Substitutions in a minibinder against a DUF4102 domain-containing protein

The target is a DUF4102 domain-containing protein from Pseudomonadota, or possibly one domain of it: MPLTDAKIRNTTAQDKRLKLSDGGGLYLLVMPSGVKWWRLKFRVNGKEKLLSLGVYPEVSLKDARNKRDAARKLLADGGGPQCQTSSGKSIWRREYV

The starting design is an 82-residue minibinder: SMLQIKFITKQAEIIESLRKMGPKGFDIEKARNELKNLLKQIKKSGLVSDELFKELEKDLDDFMEFLKYVIEKMKKREAANQ

Predicted structure:
Amino acid sequence: MPLTDAKIRNTTAQDKRLKLSDGGGLYLLVMPSGVKWWRLKFRVNGKEKLLSLGVYPEVSLKDARNKRDAARKLLADGGGPQCQTSSGKSIWRREYV
Amino acid sequence: SMLQIKFITKQAEIIESLRKMGPKGFDIEKARNELKNLLKQIKKSGLVSDELFKELEKDLDDFMEFLKYVIEKMKKREAANQ
């Protein structure tokens, strides 16, 4: 279930950490202190690791999703202009809008 | 805390620097030292709990793994373009 801004704003700190998942490995970690961290799960050599993407609300839900997508592309192929073969034209051309 | 936000913001800046410079121009040891220095400042500040500080230390370790892994992917991609 993807997050909404309303869900995030309405989630308050508890005695234990809360994980609010958005998908694609992205989640918001709500600490007992009240700090809300954006985290992205990723794997290296079969081991799951966590990348910090920022602190809510300075990093918005939209910003976190963009950061997730950028980080996932870096992990997949180094983040260059090369596209998957699905585009077919030029490996350096990326954006069609 | 502001120092915590600075630590996380610096990580984002480092990722963008890597994207712009490519793997051969990027100084990973300089990046590590900048983040370690921020962690030292956070520790000295006393503004974060011991539990949170341990999380930030683990975040640094995981971030360094991210950088190393991405650099290897970038180098592999560049080699394939030879």

The binder meets the target through helices 1 and 3. Part of the site is a hydrophobic patch, where target strand residues F42, V44 and L51 join helical residues A71, L74 and L75. The site also includes the target's W37, its basic R17, R39 and K49, and a glycine-rich loop beginning at D77. All structures and outcomes here are computed predictions, and none has been confirmed by experiment. Each round alters the working design, the best binder up to that point.

1. I5T in helix 1 is paired with R77K in helix 3. I5 only grazes target E58, while R77 hydrogen-bonds to the backbone of target D77 and G78 and lies against G80. The pair seems to enhance predicted affinity and is kept. T5 now hydrogen-bonds to target E58 and K77 to the backbone of G79, and helix 1 gains contacts with target S90 and W92. The new hydroxyl may help, but neither substitution can be credited alone.

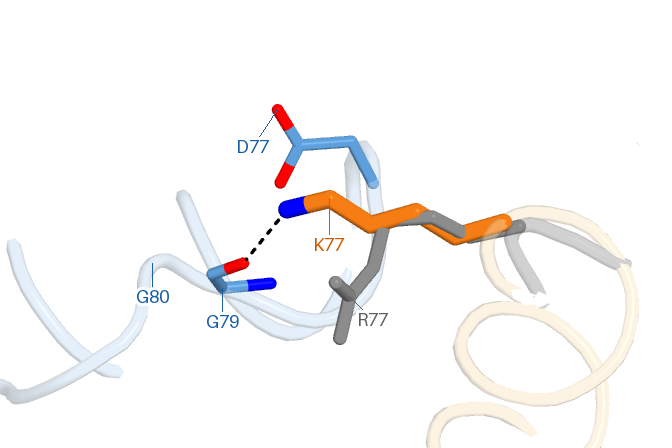
R77K near target D77, G79 and G80, with the old binder laid onto the new pose, the old side chain gray, the new one orange and target residues blue. These views use one predicted model apiece and draw its polar contacts as dashes; a bond that most other predictions lack is treated as absent in the text.

2. E13Q removes the charge from a helix 1 residue that brushes target W92. With it installed, the binder is expected to prove equivalent, and the working design stands. Q13 touches W92 just as lightly, suggesting that the charge contributes little.

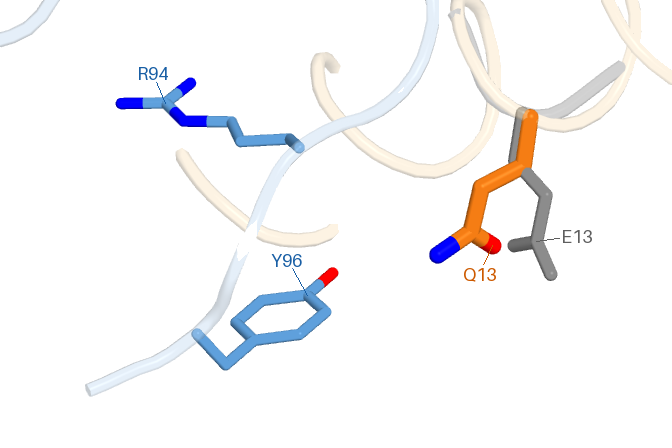
E13Q, shown with target R94 and Y96.

3. R19H in helix 1 accompanies D62L in helix 3. R19 hydrogen-bonds to the backbone of target P81 and rests on Q82 and C83; D62 lies against target K49 and hydrogen-bonds to the backbone of L50. From what the model says, the pair likely diminishes binding greatly, and it is discarded. The pose shifts: H19 scarcely reaches target G79, L62 touches L50 without the hydrogen bond, and binder K77 loses its bond to the loop. Binder K58 also approaches the like-charged target R39. Lost polar contacts may be responsible, though the share of each substitution is unknown.

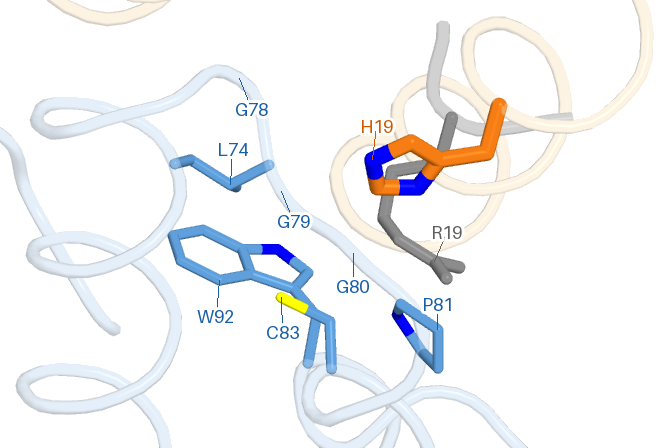
R19H among target L74, G79, P81, C83 and W92.

4. E13D in helix 1 comes with D59Q in helix 3. E13 skims target W92, whereas D59 forms a salt bridge with target R39 and a hydrogen bond with S52. The variant gives parity in predicted affinity and is not adopted. Q59 keeps the bond to S52 but loses the bridge, while D13 forms one with target R93. Contact with target W37 passes from helix 3 to helix 1, so gains and losses plausibly cancel.

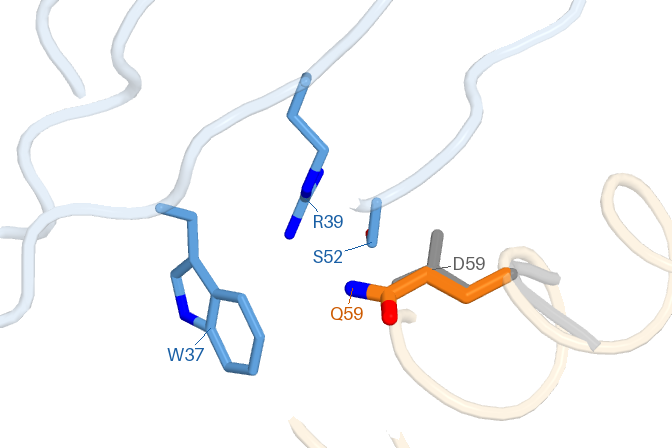
D59Q beside target W37, R39 and S52.

5. Q4S in helix 1 is combined with F66Q in helix 3. Q4 hardly meets target W37, and F66 sits among target F42, L51, A71, L74 and L75. The pair seems to diminish predicted affinity severely and is dropped. The variant cannot be placed reliably on the target, so its contacts are unknown. A polar amide facing the hydrophobic patch is the likelier cause, although this round does not isolate it.

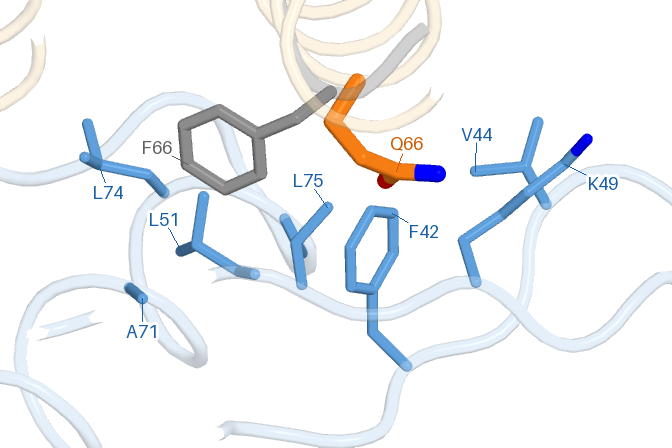
F66Q laid onto the earlier design's pose, with target F42, L51, A71, L74 and L75.

6. R19T shortens the helix 1 side chain that reaches target P81, Q82 and C83. With T19 installed, the binder is predicted to prove superior, and it becomes the working design. The threonine settles against target L74, and binder E13 gains contact with target R93. Exchanging contacts with residues 81 to 83 for one on the hydrophobic patch may account for the gain.

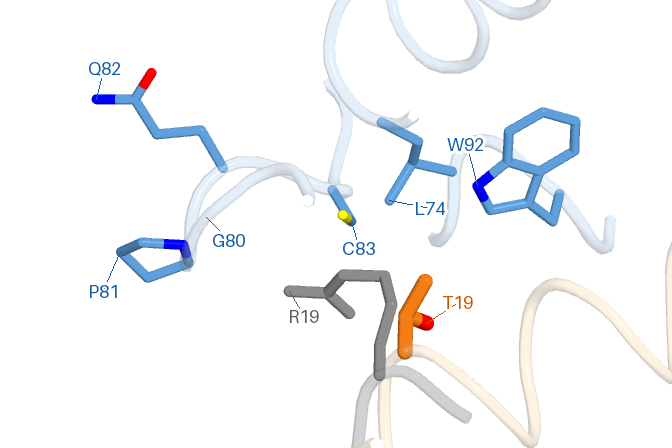
R19T with target L74, P81, Q82 and C83.

7. F66I replaces the helix 3 ring that now contacts target F42, L51, A71 and L75. According to the model, it likely weakens binding by a large margin, so F66 stays. I66 still meets target F42 and L51 but not A71 or L75, and binder K73 loses contact with target L75 and A76. New salt bridges from binder D62 and E65 to target K49 do not compensate. Hydrophobicity alone appears insufficient: the position probably needs the reach of the ring to span strands and helix.

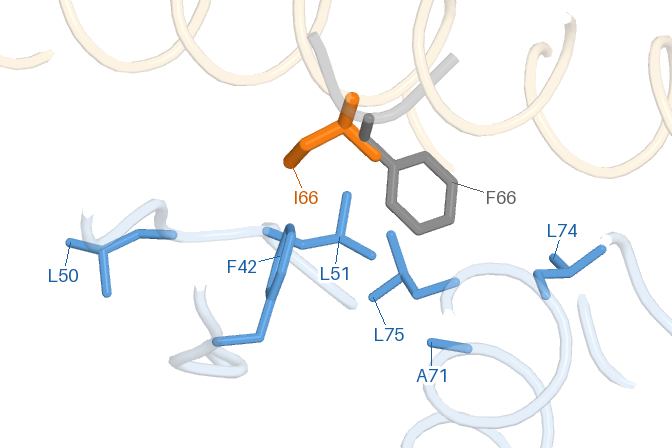
F66I facing target F42, L51, A71, L74 and L75.

8. K68E reverses a helix 3 charge that has no lasting contact with the target. Predicted affinity is on a par with the working design, which keeps K68. E68 likewise finds no partner, and a salt bridge gained between binder E65 and target K49 brings no evident benefit.

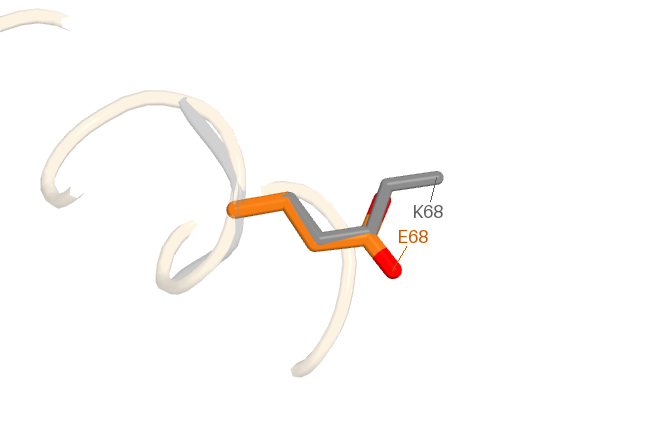
K68E, with no target residue near enough to draw.

9. F63L and Y69I exchange two aromatic residues of helix 3 for aliphatic ones. F63 leans on target L51, and Y69 on target V44 and L75. Together they seem to enhance computed affinity, and both are carried forward. L63 only grazes L51, and I69 retains just V44. Helix 1, however, gives up contacts with target S90, W92 and R93, while its I8, Q11 and A12 meet target V55, S52 and L53, respectively. The smaller side chains may let that helix settle along the target strand, though their separate effects are unresolved.

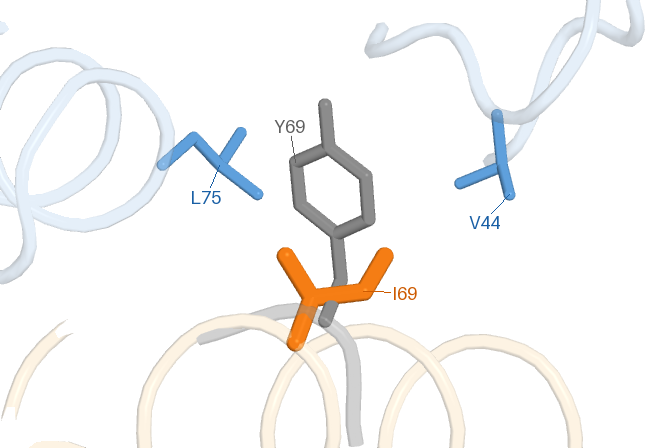
Y69I next to target V44 and L75.

10. D62N and K77R both fall in helix 3. D62 contacts target K49 and hydrogen-bonds to the backbone of L50; K77 bonds to the backbone of target G79. With both installed, the binder is modelled as equivalent, and neither is retained. N62 preserves both of the aspartate's contacts, while R77 rests on target G80 without the bond to G79. This suggests that hydrogen bonding matters more than charge at position 62.

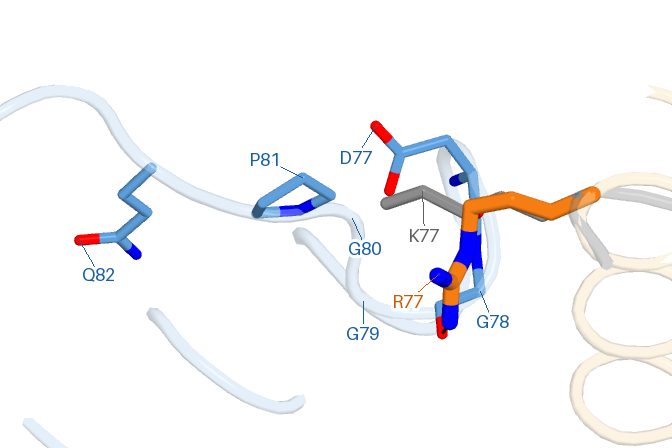
K77R along the target loop from D77 to Q82.

11. T19R restores the starting arginine in helix 1, where threonine touches target L74. The model indicates that this likely has no effect on binding, and T19 remains. R19 now lies against L74 too, and binder Q4 gains contact with target W37. The earlier advantage of threonine therefore appears to depend on context, perhaps because either residue can reach L74 in this design.

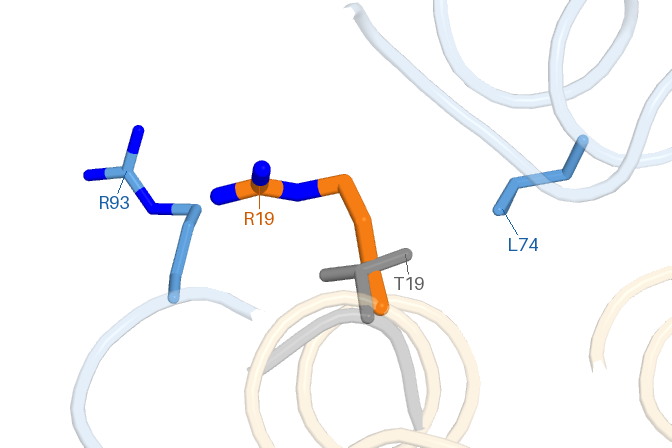
T19R near target L74 and R93, with the old binder laid onto the new pose.

12. K75R swaps one basic residue for another at a helix 3 position lacking a steady target partner. The variant yields parity in predicted affinity and is set aside. R75 makes no stable contact either, which presumably explains the result.

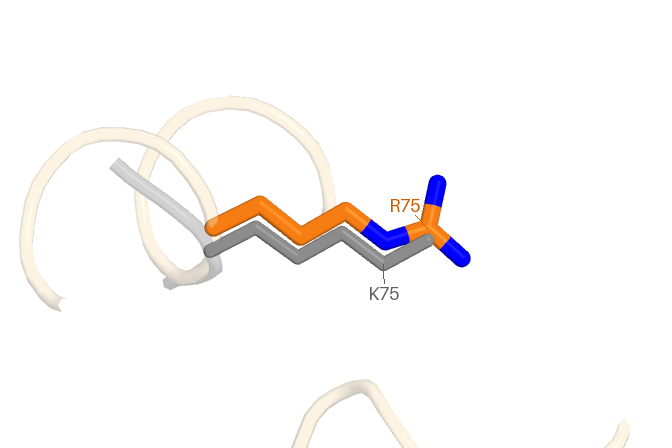
K75R, with no target residue within drawing distance.

13. Q4V and I8K alter helix 1, where Q4 brushes target M31 and W37, and I8 covers target W37, G54 and V55. The pair seems to leave predicted affinity intact, and the working design is unchanged. V4 lies against W37; K8 keeps W37 and V55 and hydrogen-bonds to target S52. Its charge, however, sits near target R39, which loses its salt bridge to binder D59. The added contacts may offset an electrostatic cost.

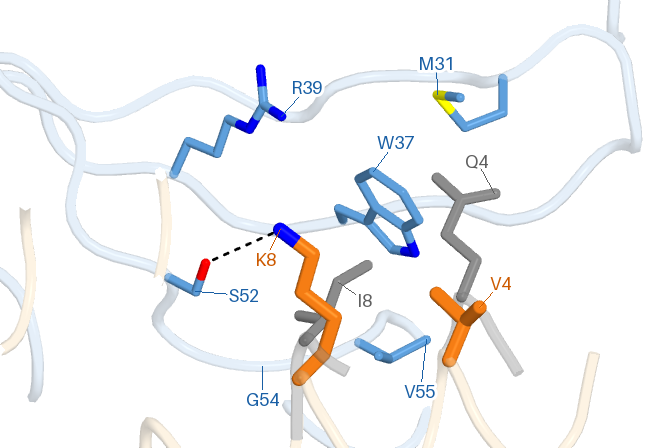
I8K and Q4V with target M31, W37, R39, S52 and V55.

14. E65R and I69V change two helix 3 residues that touch target V44, with E65 also forming a salt bridge to target K49. The resulting binder is expected to prove equivalent and is not taken up. R65 lies along V44 and K49, V69 meets target V44 and L75, and binder D62 takes over the salt bridge. That substitute pairing may be why the charge reversal is tolerated.

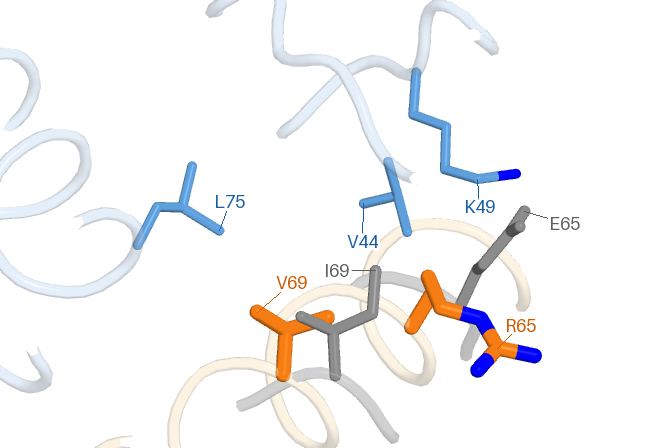
E65R and I69V beside target V44, K49 and L75.

15. V70M and M74Y enlarge two helix 3 residues, which rest on target L74 and G78, respectively. From the model, the pair likely diminishes binding, and it is rejected. Both new side chains contact target L74, while binder T19 loses that contact and binder K73 loses its hydrogen bonds to the backbone of target L75 and A76. Crowding around the end of the target helix is a plausible cause, attributable to either substitution or both.

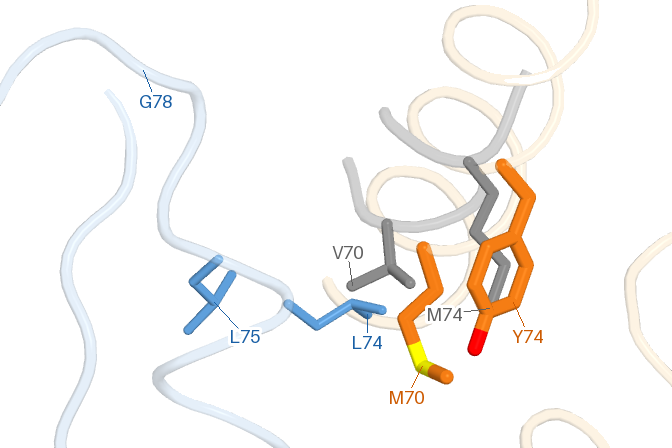
V70M and M74Y around target L74, L75 and G78.

16. E13Q recurs, now with this helix 1 glutamate making no persistent target contact. Predicted affinity comes out level, so E13 is kept. Q13 is equally unengaged, consistent with a position peripheral to the interface.

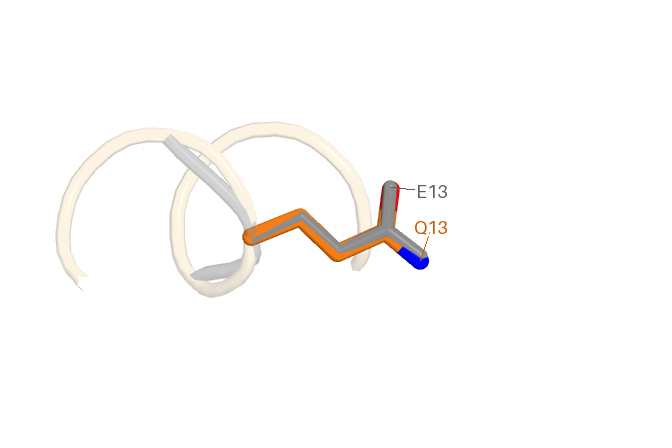
E13Q, with no target residue close enough to appear.

17. K73H and N81E lie toward the end of helix 3. K73 hydrogen-bonds to the backbone of target L75 and A76 and touches L75 and D77; N81 just reaches target Q82. The pair seems to preserve computed affinity and is not carried forward. H73 bonds to the backbone of target L74 and L75 and meets Y96, while E81 has no steady partner. These replacement contacts may balance the packing lost at target L74 and G78.

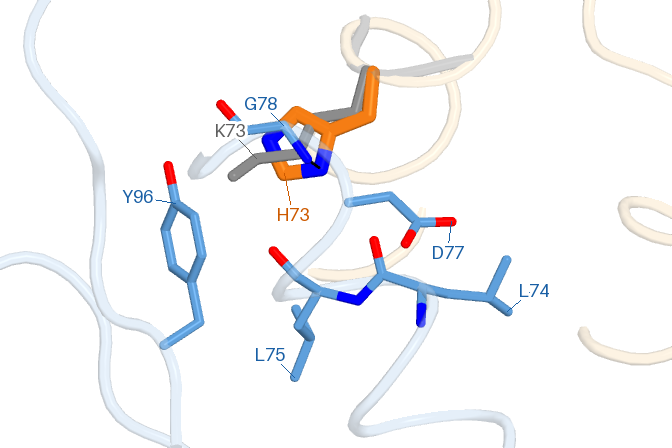
K73H with target L74, L75, D77 and Y96, the old binder laid onto the new pose.

18. T5I in helix 1 joins K73Q in helix 3. T5 rests on target V55, and K73 holds the backbone of target L75 and A76. With both installed, the binder is predicted to prove equivalent, leaving the working design in place. I5 contacts target V35 and V55, and Q73 hydrogen-bonds to target Y96, which binder I69 also touches. These gains may compensate for the backbone bonds lost at binder positions 73 and 77.

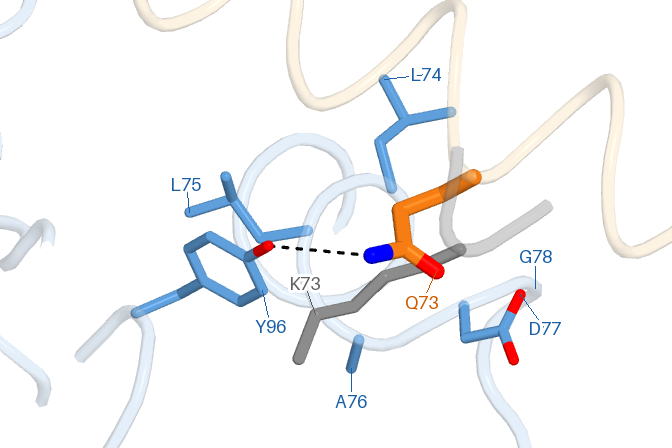
K73Q among target L75, A76, D77 and Y96.

The best design overall is that of round 9. It carries I5T, R19T, F63L, Y69I and R77K, and is predicted to bind far better than the starting design, through a confidently modelled interface.

Its sequence is: SMLQTKFITKQAEIIESLTKMGPKGFDIEKARNELKNLLKQIKKSGLVSDELFKELEKDLDDLMEFLKIVIEKMKKKEAANQ

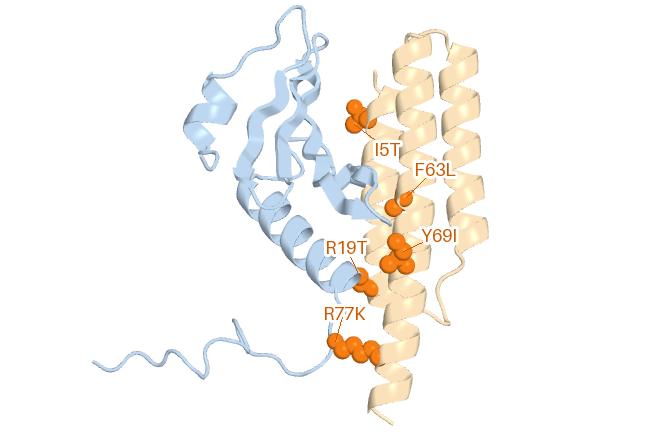
The whole final complex, with the target pale blue, the binder pale orange and side chains that differ from the start as orange spheres.

The predictions favor, above all, phenylalanine at binder position 66, spanning target F42, L51, A71, L74 and L75. Around it they favor moderately sized side chains, such as T19, L63, I69 and V70, with binder I8, Q11, A12 and I15 lying along target L51 to V55. Polar contacts flank this core: acids at binder positions 55 and 59 face target R39, aspartate or asparagine at 62 bonds to the backbone of target L50, and lysines at 73 and 77 engage the backbone where the target helix becomes a loop, although other polar residues are tolerated there. Binder positions 13, 68 and 75 appear indifferent to the substitutions tried. The predictions disfavor a smaller side chain at 66 and, on the evidence of paired substitutions only, a polar residue at 66, added bulk at 70 and 74, and histidine at 19 together with leucine at 62.